# Substitutions in a minibinder against Death on curing protein

The target was the Death on curing protein from Bacilli.

Target sequence: MNYLTIEEIIAMNYALIKRYSPREMIGVKDKSALEMTIAQPKQNVFDKELYPTVYDKAYILYFNLIKKHCFHNANKRTAVLALLVFLKRNGIELIVDKEELEEMTVAIAIDVVSKDEISAWIQSYAKKVT

Starting minibinder sequence: MSSSSSSLSFEEFEEKFEEFVETMPEPQRILARYYVRFGDEGEEYEEFLESLSDEELDELFDEVMERADIFFKPMLDRIFGRGR

In silico complex, binder last:
């Protein structure tokens, strides 16, 4: 399992702001939230992974980057890029159109989808690449 | 398991970023700290930056971003391959 690092997610935030909103503040608003967000896909409870599949790990990373407001700006865009990069590093391409991806991102932000719905949605659009 | 044992903690990343910022002249350092902030707001820098004309701010921003591109390039290359 190939996880994203803190420096890589910060670099994603930098690149997205530079490209799409270059005069917005870059960087970490809540470092505790970011540290927890990066650690949570690896979390164990009683020696059992809380997020056992790549789809569960992708879910919690994506969800928390949207909800925890780790960055000053571009939290939703950073969450989307982190989701795609995490999956791709683990041999998975997410085959979904931009509009539908944006709709899911907004749905998460306004609390109208459950954990199981998000994880299943990721899995339904995932294509293993070899 | 070779391992992402090379990944930085947040504190290690902060130290690297501060070392990088200290390589800049003072006007560039102010802008870098205002635009790339960890935790607290950069309120003490806002008045200085507001005192600049749009042209002065654009030039300073371009200088800082050119240096910031160098700092972030290794991470972005890992994310995107050769960058773009």
């Amino acid at each position: 399992m190939n996880y994203l690092t803190i420096e890589e997610i910060i670099a994603m935030n930098y690149a997205l702001i530079k490209r799409y909103s270059p005069r917005e503040m870059i960087g970490v608003k809540d470092k505790s939230a970011l540290e927890m967000t990066i650690a949570q896909p690896k979390q164990n409870v009683f020696d059992k992974e809380l997020y056992p599949t790549v789809y569960d790990k992708a879910y919690i990373l994506y969800f928390n980057l949207i909800k925890k407001h780790c960055f000053h700006n571009a939290n939703k865009r950073t969450a989307v890029l982190a989701l795609l990069v995490f999956l791709k590093r683990n041999g998975i391409e997410l085959i979904v159109d931009k509009e539908e991806l944006e709709e899911m991102t907004v749905a998460i932000a306004i609390d109208v989808v459950s954990k199981d719905e998000i994880s299943a949605w990721i899995q339904s659009y995932a294509k293993k690449v070899t | 398991m070779s391992s992402s044992s090379s990944s930085l903690s947040f504190e290690e990343f902060e130290e690297k970023f501060e070392e990088f910022v200290e390589t800049m002249p003072e006007p560039q350092r102010i802008l870098a700290r205002y635009y790339v902030r960890f935790g607290d707001e950069g309120e003490e820098y806002e008045e200085f930056l507001e005192s600049l004309s749009d042209e002065e701010l654009d030039e300073l921003f371009d200088e800082v971003m050119e240096r910031a591109d160098i700092f972030f390039k290794p991470m972005l290359d890992r994310i995107f391959g050769r960058g773009r």

All structures and outcomes here were computed, with each verdict resting on the score of a predicted interface rather than on a laboratory measurement.

## Trial 1: Phe10Leu

Phe10Leu, in the binder's first helix, was predicted to improve binding greatly. The phenylalanine had rested against target Ile6, Ile10, Val28, Lys31 and Glu35, and leucine kept Ile6, Lys31 and Glu35. Elsewhere, binder Glu14 gained packing against target Lys31, and binder Arg37 against target His72. A smaller hydrophobic side chain may have let its neighbours settle closer to the target. This design became the current lead.

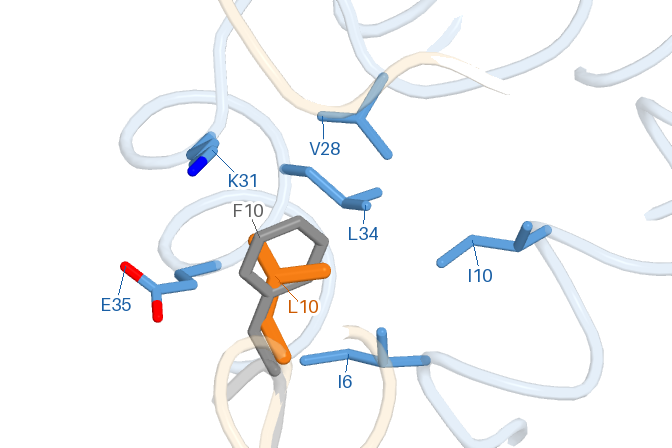
Phe10Leu is shown with the old side chain in gray, the new one in orange, and target Ile6, Ile10, Val28, Lys31, Leu34 and Glu35 in blue. The close-ups each come from a single predicted structure, whose polar contacts are dashed; the discussion ignores those that don't recur across predictions.

## Trial 2: Arg78Asp

In the binder's fourth helix, Arg78Asp was predicted to be tolerated. Arginine had formed salt bridges with target Glu7 and Glu8, whereas aspartate put a negative charge beside Glu8. That exchange would normally be unfavorable, so the contacts did not explain the result, although salt bridges exposed to water often contribute little. The current lead kept Arg78.

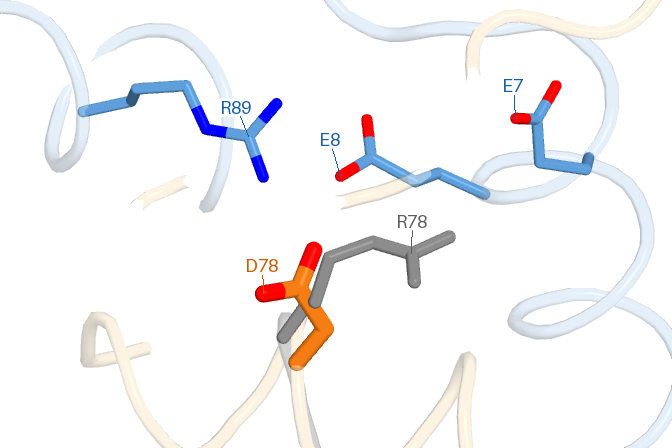
Arg78Asp is shown with target Glu7, Glu8 and Arg89.

## Trial 3: Phe61Val and Met75Phe

The design combining Phe61Val and Met75Phe, both in the fourth helix, was inferior to the current lead by the score. Binder Phe61 had lain against target Arg23, but the short valine only grazed Pro22 and Arg23. At position 75, phenylalanine kept methionine's contact with target Glu7 and lost the one with Ala11.

New packing elsewhere, including binder Met65 against target Tyr14 and Ile26, apparently did not compensate. Either substitution could have been responsible, and neither was kept.

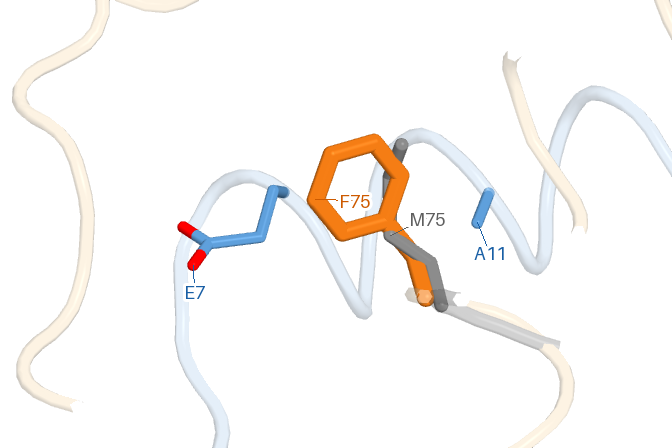
Met75Phe is shown with target Glu7 and Ala11.

## Trial 4: Glu14Asp

Shortening a first-helix side chain with Glu14Asp was predicted to impair binding. Glutamate had both packed against target Lys31 and formed a salt bridge with it, while aspartate preserved only the salt bridge. Binder Arg37 also lost its packing against target His72. Because the charge was unchanged, the result suggested that this position needed enough length to lie along the lysine's hydrocarbon stem. Glu14 stayed.

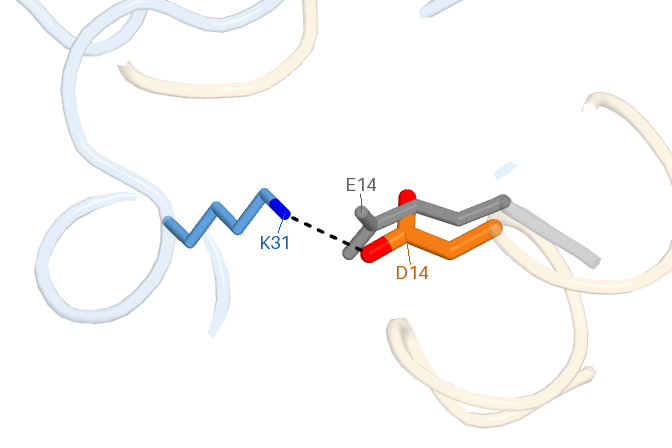
Glu14Asp appears beside target Lys31.

## Trial 5: Val21Leu

Val21Leu, farther along the first helix, left predicted binding essentially unchanged. Neither side chain made a persistent contact with the target, which probably left the extra carbon little to contribute. Binder Leu76 lost its packing against target Tyr14 without evident cost. The substitution was not carried forward.

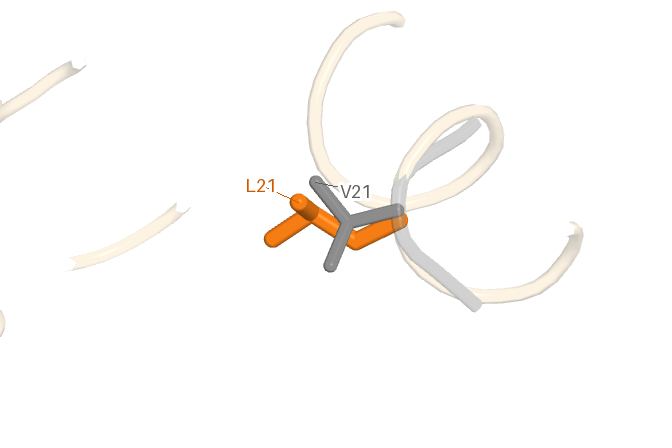
Val21Leu is shown with no target residue near enough to draw.

## Trial 6: Phe38Val

In the loop after the binder's second helix, Phe38Val was predicted to diminish binding sharply. The aromatic ring had packed against target Val28, whereas valine made only glancing contact with Ile10, Val28 and Lys31. Binder Arg78 also came against target Glu8 and near the like charge of Arg89.

In the starting model, the flanking binder residues Arg37 and Gly39 paired their backbone with that of target Val28. A large side chain between them may have braced this pairing in a way that a short, β-branched one could not. The current lead retained Phe38.

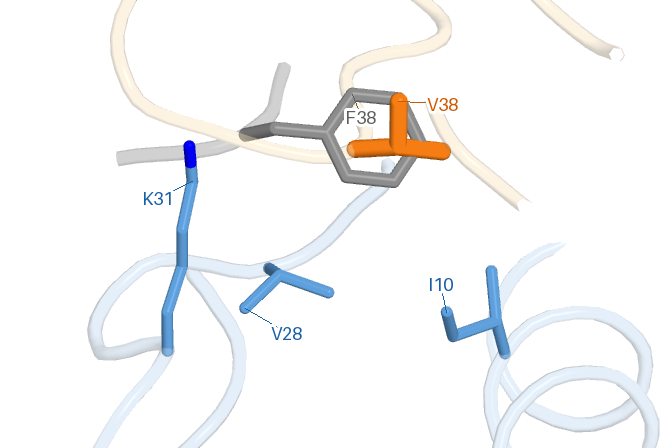
Phe38Val is shown with target Ile10, Val28 and Lys31.

## Trial 7: Met65Tyr and Ala68Leu

Together, Met65Tyr and Ala68Leu in the fourth helix were predicted to be advantageous. Methionine had offered a backbone hydrogen bond with target Tyr14. Tyrosine kept it, nestled against target Tyr14, Lys18, Pro22 and Ile26, and hydrogen-bonded to the backbone of Pro22. Binder Leu68 touched target Tyr14, as alanine had. Elsewhere, binder Leu57 gained contact with target Arg23, while binder Leu76 lost target Ala15.

Tyrosine plausibly suited this patch because its ring can cover nonpolar surface while its hydroxyl reaches a backbone partner. Its effect was not separated from that of the larger leucine, however, and both entered the current lead.

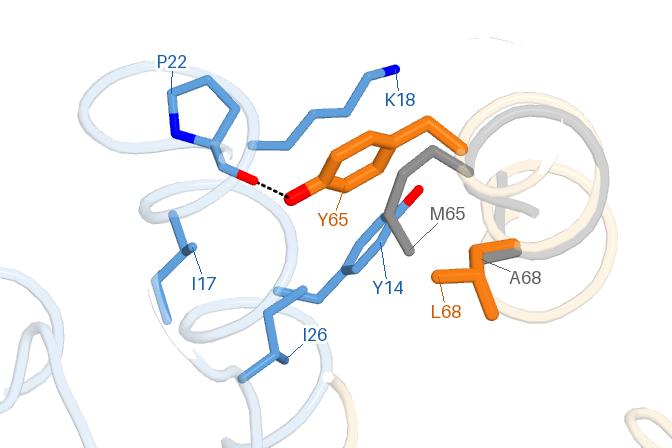
Met65Tyr and Ala68Leu are shown with target Tyr14, Ile17, Lys18, Pro22 and Ile26.

## Trial 8: Phe61Glu and Phe80Val

Replacing two fourth-helix aromatics, through Phe61Glu and Phe80Val, was predicted to be damaging. Binder Glu61 maintained the packing against target Arg23 and added a salt bridge to it. Binder Val80 had no lasting target contact, where phenylalanine had reached target Leu81. The new charge pair seemingly could not offset the loss of one or both rings, and the substitutions were discarded.

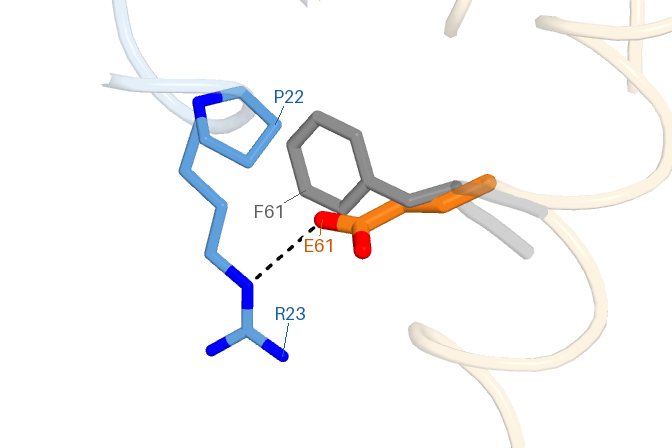
Phe61Glu appears with target Pro22 and Arg23.

## Trial 9: Leu68Tyr and Ile79Glu

With Leu68Tyr and Ile79Glu in its fourth helix, the binder was far inferior by the score. In the current lead, Leu68 lay against target Tyr14, and binder Ile79 against target Glu8, Met12 and Val85. The variant could not be placed reliably on the target, so its contacts were unknown.

Glutamate may have been a poor match for a partly hydrophobic patch that already held an acid, or tyrosine may have been too bulky beside target Tyr14. Neither was adopted.

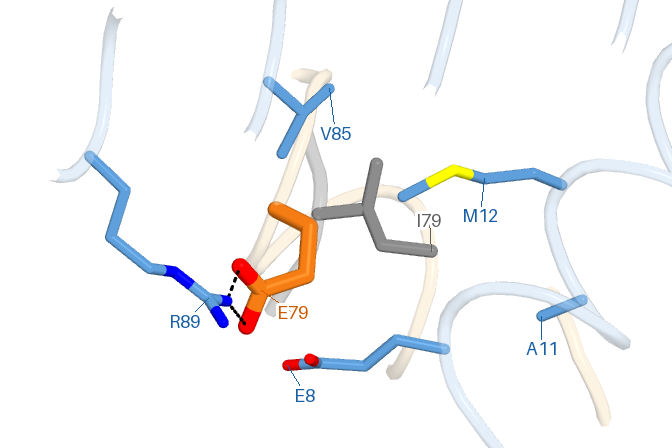
Ile79Glu is shown with target Glu8, Ala11, Met12, Val85 and Arg89.

## Trial 10: Ser6Val and Glu14Leu

Ser6Val in the N-terminal loop and Glu14Leu in the first helix were jointly predicted to be neutral. Serine had only brushed target Glu7, and valine found no regular partner. Leucine gave up the salt bridge with target Lys31 but still lay against it, and binder Phe38 gained contact with target Ile10.

Taken with Glu14Asp, this suggested that packing mattered more than charge at binder position 14, although the accompanying changes could have masked a cost. The current lead was unchanged.

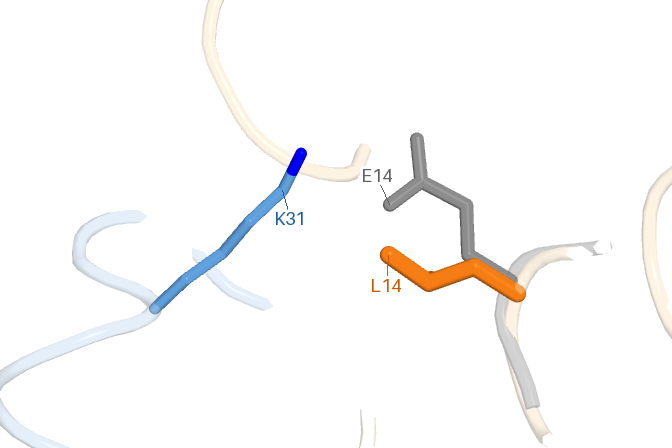
Glu14Leu is shown beside target Lys31.

## Trial 11: Arg78Ser

By the score, Arg78Ser near the end of the fourth helix was about level with the current lead. Salt bridges to target Glu7 and Glu8 gave way to hydrogen bonds with Glu8 and Arg89, and binder Leu57 lost contact with target Arg23. Since aspartate had also been tolerated, a positive charge at position 78 appeared dispensable. Serine offered no clear gain and was not kept.

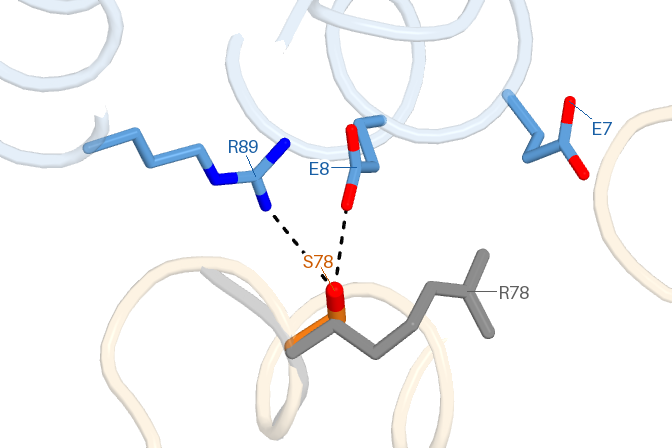
Arg78Ser appears with target Glu7, Glu8 and Arg89.

## Trial 12: Tyr65Leu and Arg78Glu

The fourth-helix pair Tyr65Leu and Arg78Glu was predicted to diminish binding. Leucine retained the backbone hydrogen bond with target Tyr14 but lost all of tyrosine's packing, along with its hydrogen bond to Pro22. Glutamate, lacking arginine's salt bridges, scarcely reached target Glu8 and Arg89. Binder Tyr35 shifted its contacts from target Arg23 to Pro22, Met25 and Ile26.

Given the earlier tolerance at position 78, removal of the tyrosine was the likelier cause, though it was not tested alone. Both substitutions were dropped.

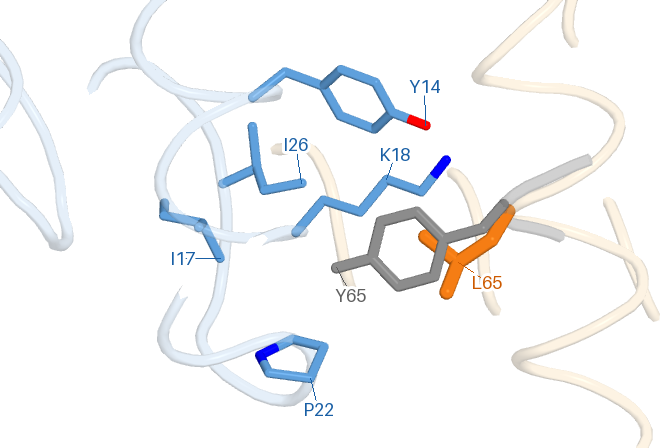
Tyr65Leu is shown with target Tyr14, Ile17, Lys18, Pro22 and Ile26.

## Trial 13: Glu41Pro and Glu46Lys

Glu41Pro, in the loop before the binder's third helix, and Glu46Lys, within that helix, were predicted to boost binding. Neither glutamate had engaged the target consistently. Proline now sat against target Met25 and His72, while lysine likewise had no regular target partner.

Proline's nonpolar ring may have extended the interface while stiffening the loop. An indirect benefit from the charge reversal at position 46 remained possible. The current lead took on both substitutions.

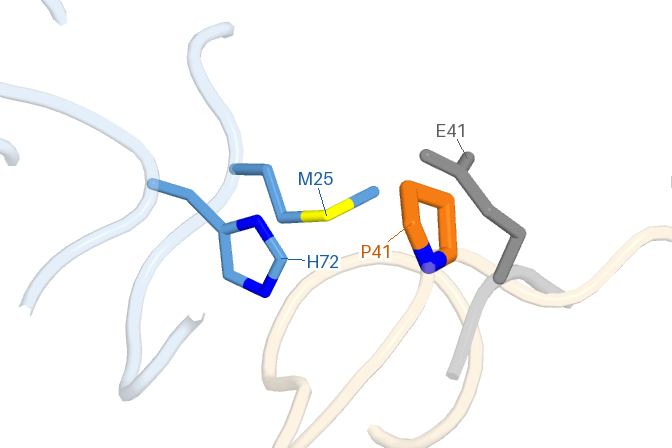
Glu41Pro is shown with target Met25 and His72.

## Trial 14: Asp54Ala

Early in the fourth helix, Asp54Ala was predicted to make little difference. Aspartate had been only marginally in touch with target Arg23, and alanine made no sustained contact. The acid probably sat too near the edge of the interface to matter. The current lead stayed as it was.

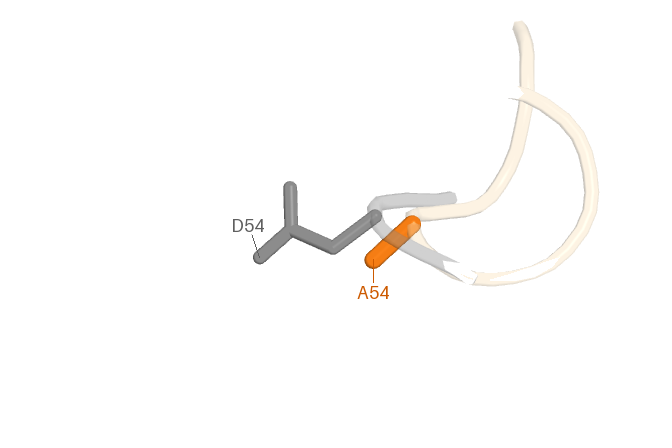
Asp54Ala is shown without target residues, none being close enough to draw.

## Trial 15: Phe38Ile and Tyr65Met

Combining Phe38Ile in the loop with the fourth-helix reversion Tyr65Met was predicted to impair binding severely. Phenylalanine had packed against target Val28 and made a backbone hydrogen bond with Lys31, but isoleucine merely skimmed both. Methionine held on to target Tyr14 while losing Lys18, Pro22 and Ile26.

These losses resembled those seen with Phe38Val and Tyr65Leu, suggesting that hydrophobicity alone could not replace the reach and shape of the rings. Each substitution's share was unresolved, and neither was retained.

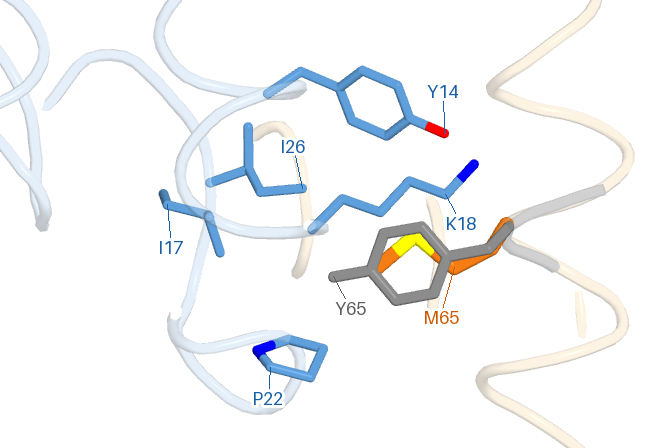
Tyr65Met appears with target Tyr14, Ile17, Lys18, Pro22 and Ile26.

## Trial 16: Phe61Gln

On its own, Phe61Gln in the fourth helix was predicted to be highly damaging. Glutamine traded the ring's packing against target Arg23 for contact with Pro22 and a hydrogen bond to its backbone. In the binder loop, Phe38 lost its backbone hydrogen bond with target Lys31, and binder Pro41 lost target His72.

All the designs lacking Phe61 had fared worse, consistent with a flat aromatic face suiting target Arg23 better than a small, acidic or neutral polar side chain. The current lead kept Phe61.

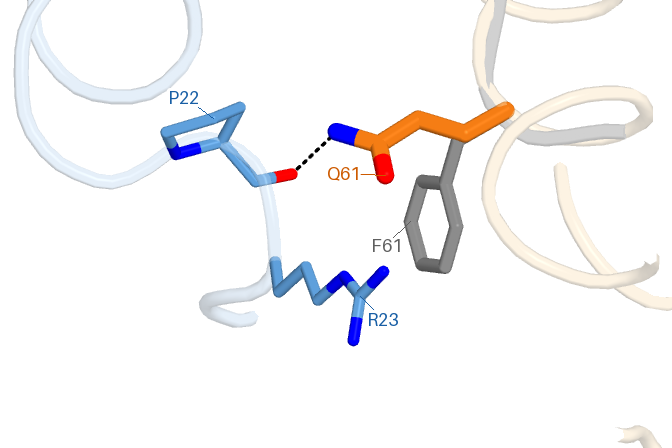
Phe61Gln is shown with target Pro22 and Arg23.

## The resulting design

The best design overall came from trial 13 and carried Phe10Leu, Glu41Pro, Glu46Lys, Met65Tyr and Ala68Leu. It was far superior to the starting design by the score, and its interface was predicted with confidence.

Final sequence: MSSSSSSLSLEEFEEKFEEFVETMPEPQRILARYYVRFGDPGEEYKEFLESLSDEELDELFDEVYERLDIFFKPMLDRIFGRGR

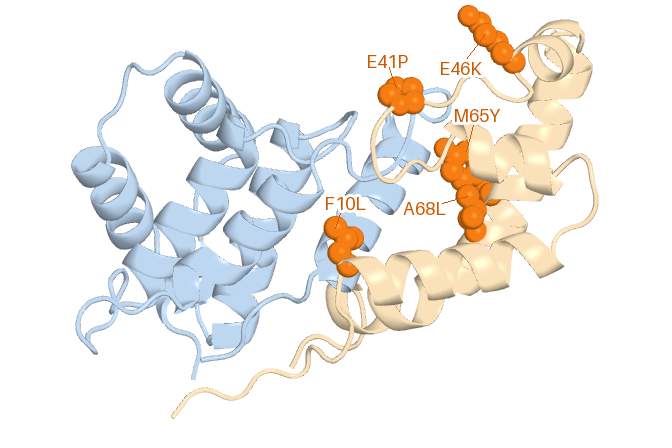
The whole final complex is shown with the target in pale blue, the binder in pale orange, and side chains that differ from the start as orange spheres.

## What this target wants from a binder

In the binder's first helix, the predictions favored leucine over phenylalanine at position 10, facing target Ile6, Val28, Lys31 and Glu35. Binder position 14 appeared to need a side chain able to pack along target Lys31, whether charged or not.

The binder loop paired its backbone with target Ile26 and Val28. Here the predictions favored phenylalanine at position 38, against Val28. Proline at 41, against target Met25 and His72, was favored in combination with binder Lys46.

Along the fourth helix, they favored phenylalanine at 61 against target Arg23, and tyrosine at 65 together with leucine at 68 around target Tyr14. Binder Phe72, Met75, Leu76, Ile79 and Phe80 continued that hydrophobic face, and Asp58 and Asp69 paired with target Arg23 and Lys18, respectively, though none of these was tested alone.

The models argued against small β-branched residues at binder position 38, aspartate at 14 and polar replacements at 61. Less directly, paired substitutions warned against removing the ring at 65 or combining tyrosine at 68 with glutamate at 79. Single changes at 21, 54 and 78 offered little. Overall, the predictions favored preserving well-fitted packing over trading it for a new salt bridge or hydrogen bond.